Interviewer: The target is a YCII-related domain-containing protein from Flavobacteriaceae, possibly just one domain of it, and the binder is a 65-residue minibinder.

Target sequence: MRKLILLLLFPFLISAQDNAENKSQFVALYTVGNLWDKDKEPQNQPYFKEHSAFLSKLRKEETITLGARFSDTGMIVLKATDLQSAKALLHQDVAIQNGLFTVEVHPFLPFYRGCLE

Starting binder: SPLSPEEQVEVFKRRDPVLYNAVLAYARNTGSAEKAVRYFFSEEEQRRYPRQLEALIRRIEEEMQ

Modelled complex:
Amino acid sequence: MRKLILLLLFPFLISAQDNAENKSQFVALYTVGNLWDKDKEPQNQPYFKEHSAFLSKLRKEETITLGARFSDTGMIVLKATDLQSAKALLHQDVAIQNGLFTVEVHPFLPFYRGCLE
Amino acid sequence: SPLSPEEQVEVFKRRDPVLYNAVLAYARNTGSAEKAVRYFFSEEEQRRYPRQLEALIRRIEEEMQ
């Protein structure tokens, strides 16, 4: 029992990551980072193909529920257990890890439900 | 015997490599392990686990070099 309690000193972090059934929504806002070269097309930026593939995979898995752009900002809505998990997931993207893009992540609480037709 | 904060960080790294590597990447990008821990861990977690998170900061500082 005491050994299990000691292993549970980080139970909050371990437990939250394993509970796929309790998902909330988060908005992620992408802007260009320090690695972005304004003289290159997006598809020629370093890590851009890896970034696109990463988001496409999350979309196929239905982790991403909405994608859009506005102004200079890319936007997705995603499902995750909590804010920490959402941030950790999106930081698996090598484009984020290497500073091609920066990402902000916030709780997303829609109060009108609709369809884009 | 109970695990030291440093041993608890090693268990954390093994059990949750996704979050650990996210903290490390953020620290490398910003130059600060402390900012990375504050970004990924809630204020509740920072208050509840101060010794473990201080040990995590030290471990990330070693690895980000």

Where does the binder sit?

Designer: Every structure and binding outcome here is a computational prediction, not a measurement. The binder's second and third helices meet a largely helical target surface that includes Gln84, Lys87, Ala88, His91, Gln92 and Gln97. Its first helix rests against a hydrophobic stretch at target Leu9 and Phe10. Each mutant is compared with the baseline, the best design so far.

Interviewer: Take Lys13Leu + Asp16Gly, in the binder's first helix and the following loop. Neither original residue has a steady target contact. Would this mutant outcompete the baseline?

Designer: Plausibly not; they look evenly matched in the predictions. The new residues find no steady partners either, which may explain the tie, although the binder shifts and its Gln8 leaves target Leu9. The baseline stands.

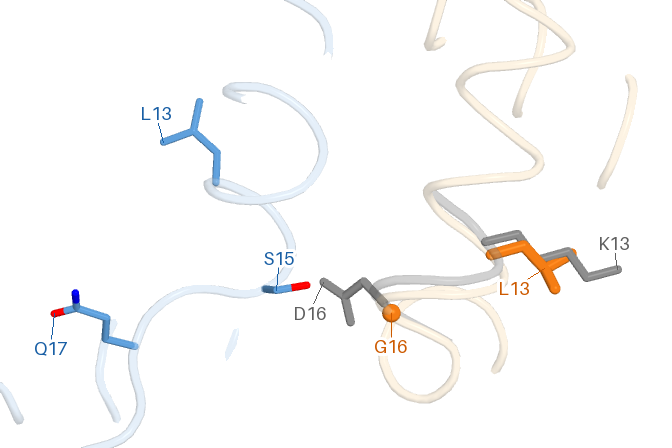
Lys13Leu + Asp16Gly, with old side chains in gray, new ones in orange, and target Leu13, Ser15 and Gln17 in blue. Throughout, dashed lines are the polar contacts of just the one model drawn; only those that persist from model to model count as bonds in the text.

Interviewer: How would you label Ala22Asn + Tyr39Lys: gain, loss or neutral?

Designer: Binder Ala22, in helix 2, lies against target His91. Tyr39, in helix 3, leans on target Lys87 and hydrogen-bonds to it through its own backbone. The prediction is a large loss, with no reliable binding arrangement. Crowding at 22 or removing the ring at 39 could each be responsible.

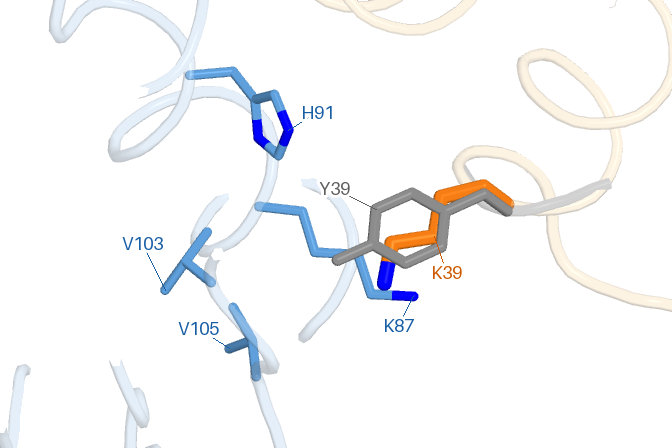
Tyr39Lys laid onto the earlier pose, with target Lys87, His91, Val103 and Val105.

Interviewer: Binder Phe12, in helix 1, touches target Phe10, while loop residue Arg15 has no steady partner. Is Phe12Leu + Arg15Glu expected to increase affinity?

Designer: Yes, an increase is expected, and this becomes the baseline. Leu12 keeps the Phe10 contact, while Glu15 lies against target Arg2 and Leu6, its backbone hydrogen-bonding to Arg2. Binder Tyr26 gains target His91, though Asn29 loses its hydrogen bonds to the target backbone at Ile96 and Gln97, and binder Tyr49 leaves Phe10. A negative charge may suit Arg2 better than a positive one, but the two mutations' effects can't be separated.

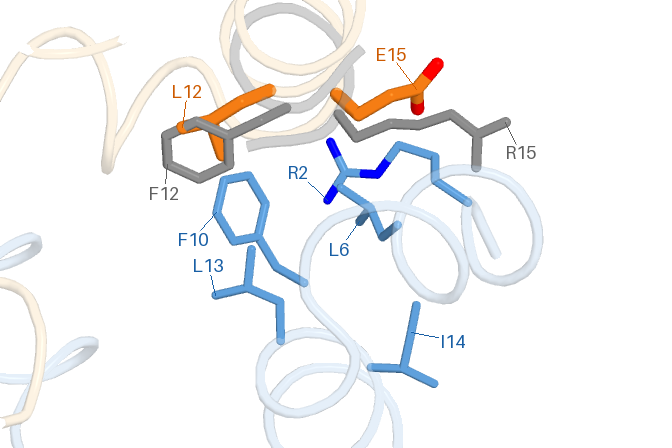
Phe12Leu + Arg15Glu, with target Arg2, Leu6, Phe10, Leu13 and Ile14.

Interviewer: Binder Gln8, in helix 1, rests on target Leu9, and Ala22 now sits against target Ala88. Does Gln8Leu + Ala22Asp lose affinity?

Designer: Yes, a large loss is predicted, and the binder can't be placed with confidence. Burying a charge against alanine is a plausible cause. Both mutants that enlarge Ala22 fare badly, though each carries a second mutation.

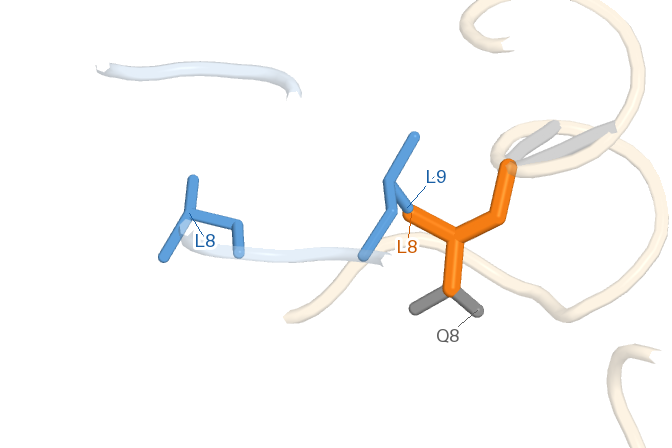
Gln8Leu laid onto the earlier pose, with target Leu8 and Leu9.

Interviewer: Would Val18Tyr outcompete the baseline?

Designer: Binder Val18, in helix 2, nestles against target Ala88 and Gln92. The mutant is predicted to lose by a wide margin, and no dependable complex emerges. Tyrosine's large, rigid ring may not fit where the helices meet.

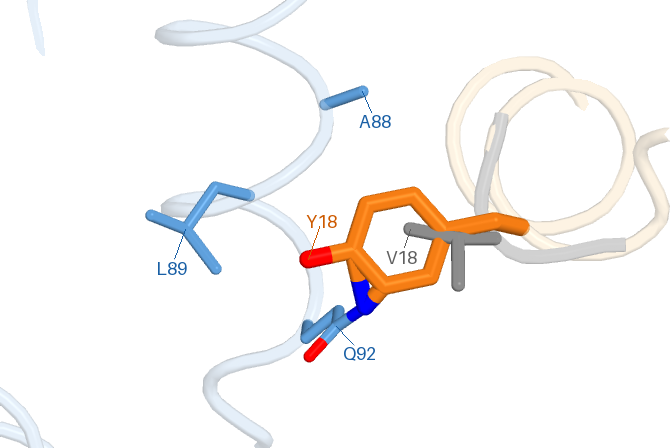
Val18Tyr, with target Ala88, Leu89 and Gln92.

Interviewer: Glu15Met + Val18Gln replaces that same valine, plus the glutamate touching target Arg2 and Leu6. Gain, loss or neutral?

Designer: Neutral, as modelled, so neither is kept. Met15 gives up Arg2 and only grazes Leu6. Gln18 retains target Ala88 and Gln92, adding a hydrogen bond from its backbone to Gln92, and binder Tyr39 gains one to target His91. Position 18 seems able to accommodate a flexible polar side chain.

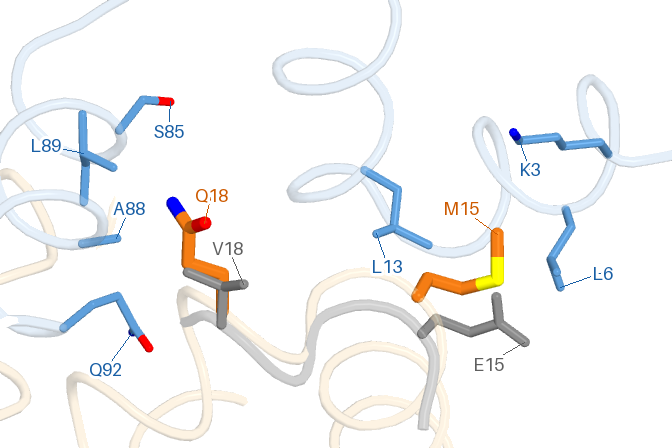
Glu15Met + Val18Gln, with target Lys3, Leu6, Leu13, Ala88 and Gln92.

Interviewer: Is Tyr39Trp + Glu44Met expected to increase affinity?

Designer: Binder Tyr39 now lies against target Lys87 and His91, keeps its backbone bond to Lys87, and hydrogen-bonds to the backbone of target Val103. Glu44, in binder helix 4, has no steady contact. A large decrease is expected, with no trustworthy pose. I suspect the tryptophan, which is bulkier and lacks tyrosine's hydroxyl, but Met44 can't be excluded.

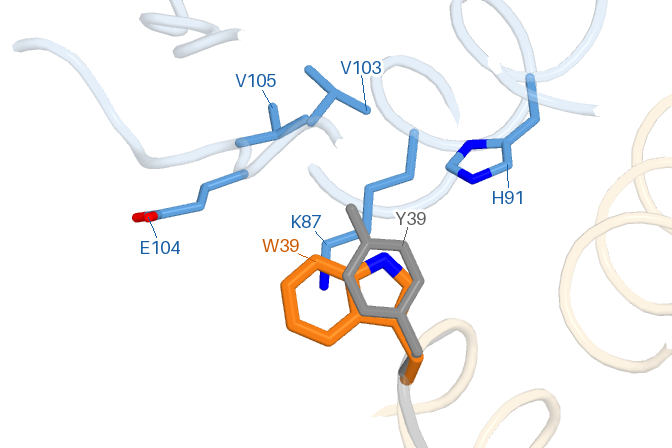
Tyr39Trp laid onto the earlier pose, with target Lys87, His91, Val103, Glu104 and Val105.

Interviewer: Tyr39Gln + Glu45Phe changes that tyrosine again, along with a helix 4 glutamate resting on the target's Phe12. Does it lose affinity?

Designer: Yes, predicted affinity falls sharply, and the binder's placement is uncertain. Lysine, tryptophan and glutamine at 39 all accompany large losses, suggesting that tyrosine's shape and hydroxyl suit this spot, though none is tested alone.

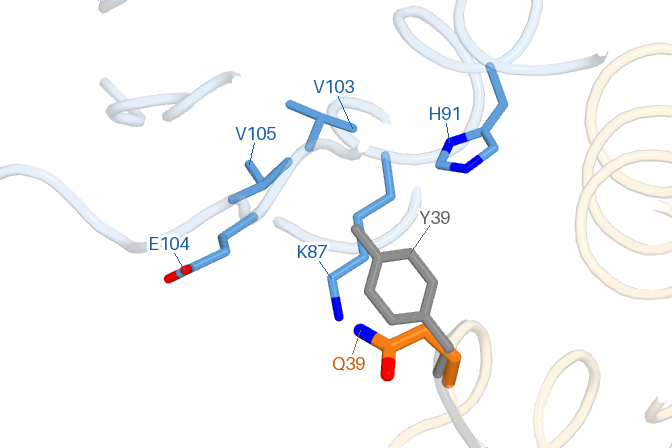
Tyr39Gln laid onto the earlier pose, with target Lys87, His91, Val103, Glu104 and Val105.

Interviewer: Gln8Asn + Glu45Gln alters the residues touching target Leu9 and Phe12, respectively. Would it outcompete the baseline?

Designer: Yes, it is predicted to, and both mutations carry forward. The pose shifts, leaving Asn8 just brushing target Leu9 and Gln45 just reaching target Gln84. Such light contacts don't explain the gain. Removing a charge beside a hydrophobic patch might help, but that is conjecture.

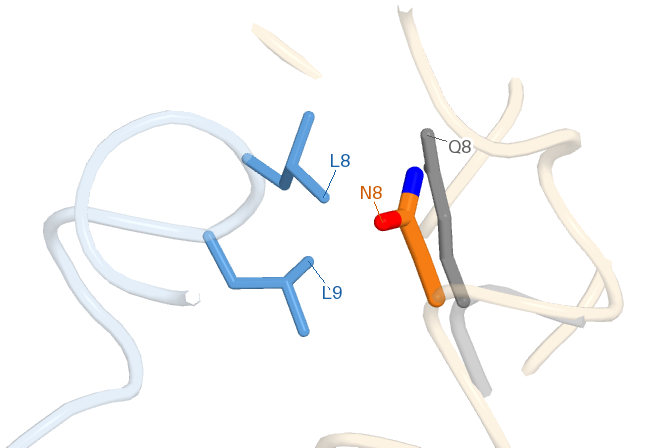
Gln8Asn, with target Leu8 and Leu9.

Interviewer: In binder helix 2, Tyr26 rests on target His91, and Asn29 skims target Ile96, Gln97, Asn98 and Gly99. Is Tyr26Lys + Asn29Ile a gain, a loss or neutral?

Designer: A predicted loss. Ile29 settles against Asn98 and Gly99, but Lys26 hardly reaches His91 or target Val103. Losing an aromatic partner for the histidine may outweigh any benefit at 29.

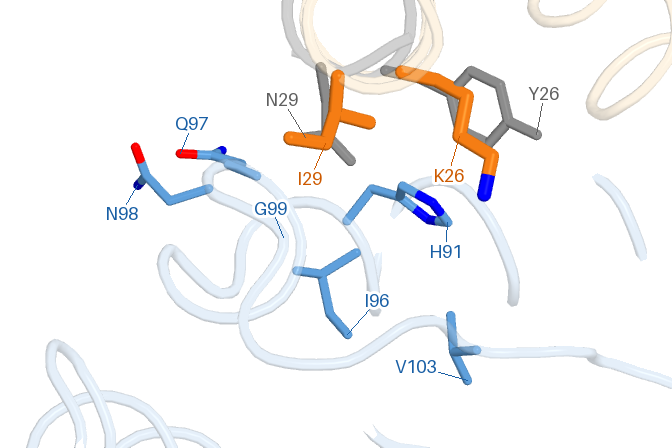
Tyr26Lys + Asn29Ile, with target His91, Ile96 through Gly99, and Val103.

Interviewer: Is Leu19Ile expected to increase affinity?

Designer: Binder Leu19, in helix 2, contacts target Gln84 and Ala88, and a large decrease is expected on replacing it. Ile19 keeps Gln84 but loses Ala88, and the binder moves. The two side chains are the same size, so shape probably matters: isoleucine branches closer to the backbone and fills space differently.

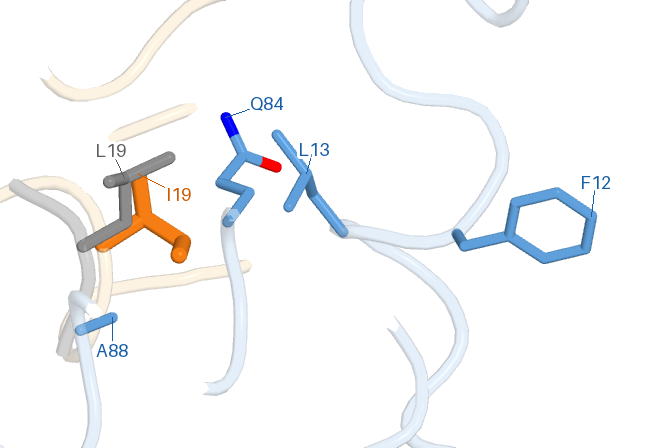
Leu19Ile, with target Phe12, Leu13, Gln84 and Ala88.

Interviewer: Asn29Tyr changes only the asparagine that skims target Ile96 through Gly99. Does this mutant lose affinity?

Designer: No, it gains predicted affinity and becomes the baseline. Tyr29 lies against target Gln97, Asn98 and Gly99, while binder Tyr39 trades its hydrogen bond to the target's Val103 backbone for one to His91. The broad ring probably covers surface that asparagine could scarcely reach.

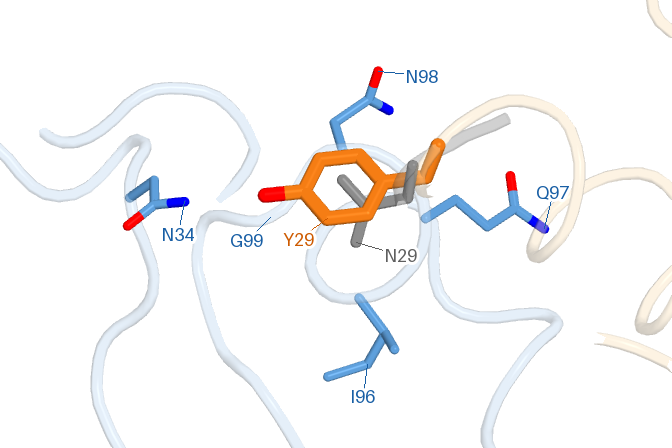
Asn29Tyr, with target Asn34 and Ile96 through Gly99.

Interviewer: Binder Glu44, in helix 4, and Leu53, in helix 5, have no lasting target contacts. Would Glu44Lys + Leu53Gln outcompete the baseline?

Designer: No, it is expected to lose. Lys44 finds no steady partner, and Gln53 only grazes target Phe12. The contacts offer little explanation; the charge reversal or the missing leucine might unsettle the binder's own fold.

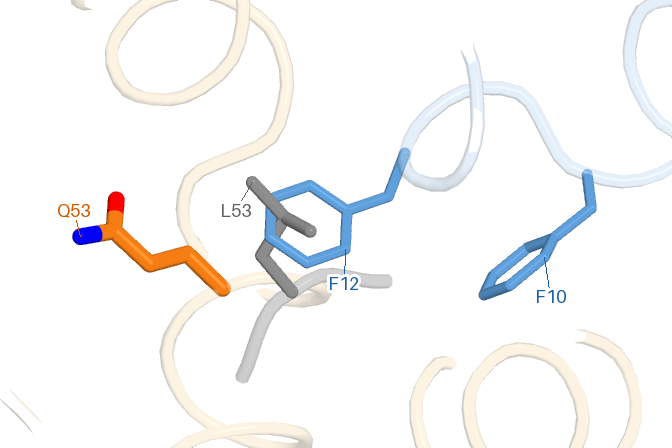
Leu53Gln, with target Phe10 and Phe12.

Interviewer: How would you label Phe41His?

Designer: Binder Phe41, in the loop after helix 3, makes only glancing contact with target Gln84. The prediction is a large loss, with no reliable placement. So faint a contact hardly accounts for that. Perhaps phenylalanine supports the binder's core in a way the more polar histidine cannot.

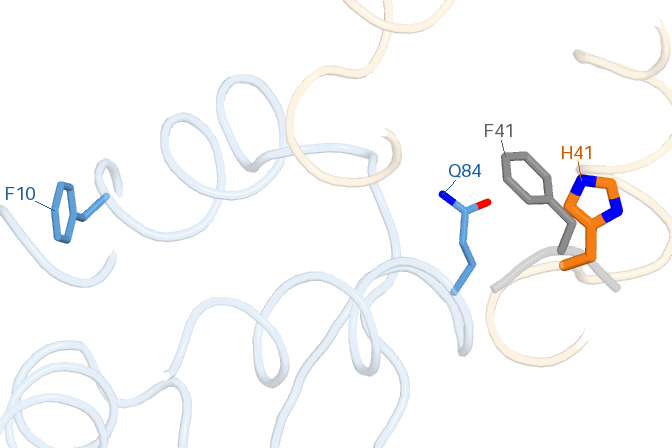
Phe41His, with target Phe10 and Gln84.

Interviewer: In this baseline, the binder's loop residue Glu15 rests only on target Leu6. Is Glu15Ile expected to increase affinity?

Designer: No change is expected, so glutamate stays. Ile15 touches the same Leu6, and making that contact more hydrophobic apparently brings no net benefit.

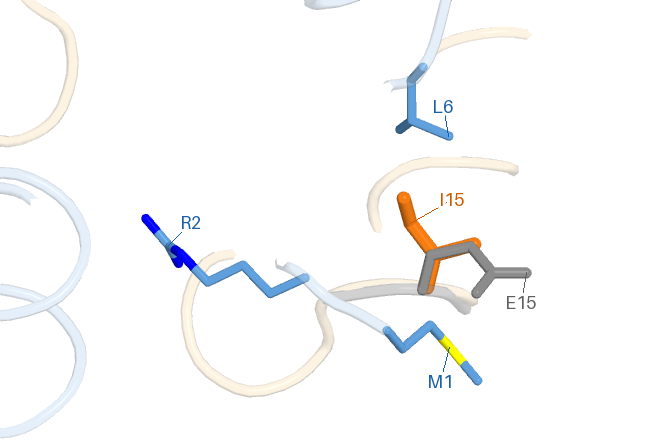
Glu15Ile, with target Met1, Arg2 and Leu6.

Interviewer: Does Glu15Tyr, replacing the same glutamate on target Leu6, lose affinity?

Designer: No, predicted affinity is preserved, and the baseline is unchanged. Tyr15 lies against target Leu13 instead. This loop position seems to accept quite different side chains.

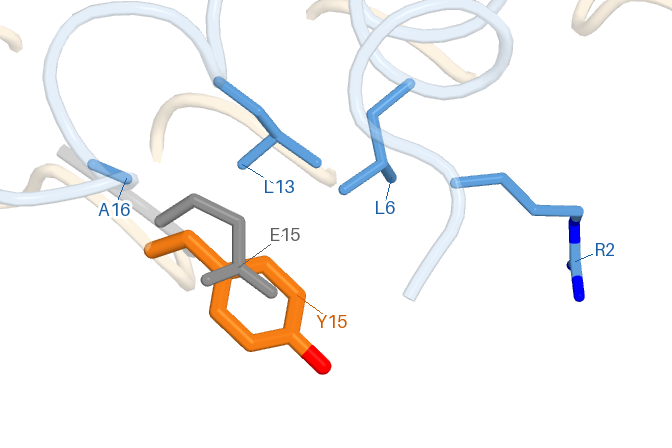
Glu15Tyr, with target Arg2, Leu6, Leu13 and Ala16.

Interviewer: Which design comes out best overall?

Designer: The one carrying Gln8Asn + Phe12Leu + Arg15Glu + Asn29Tyr + Glu45Gln. It is predicted to bind far better than the start, with a confidently modelled interface.

Final binder: SPLSPEENVEVLKREDPVLYNAVLAYARYTGSAEKAVRYFFSEEQQRRYPRQLEALIRRIEEEMQ

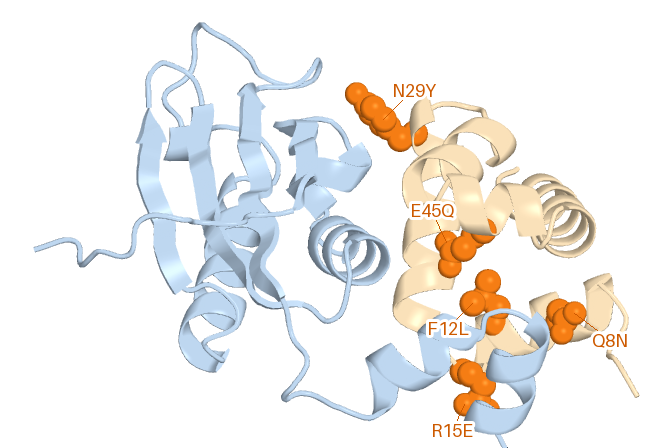
The whole final complex, with the target pale blue, the binder pale orange, and side chains that differ from the start as orange spheres.

Interviewer: So what does this target want from a binder?

Designer: The predictions favor a close fit around target Ala88, flanked by aromatic rings. On binder helix 2, that means valine or a flexible glutamine at 18, leucine at 19, and probably a small alanine at 22. Further along, binder Ala25 meets target Gln97, Tyr26 meets target His91, and Tyr29 covers target Gln97 through Gly99, the only gain traced to a single mutation.

On helix 3, Tyr39 and Phe40 both lie against target Lys87 and His91, with Tyr39 hydrogen-bonding to the histidine; Phe40, like Ala25, is never varied. Elsewhere, binder Gln45 hydrogen-bonds to target Gln84, and binder Leu12, Glu15 and Tyr49 meet target Phe10, Leu6 and Pro11, respectively. Position 15 leaves room for choice.

The predictions argue against tyrosine at 18, isoleucine at 19 and histidine at 41. Less certainly, because the mutations come in pairs, they also disfavor larger polar residues at 22, replacing Tyr26 or Tyr39, and combining lysine at 44 with glutamine at 53.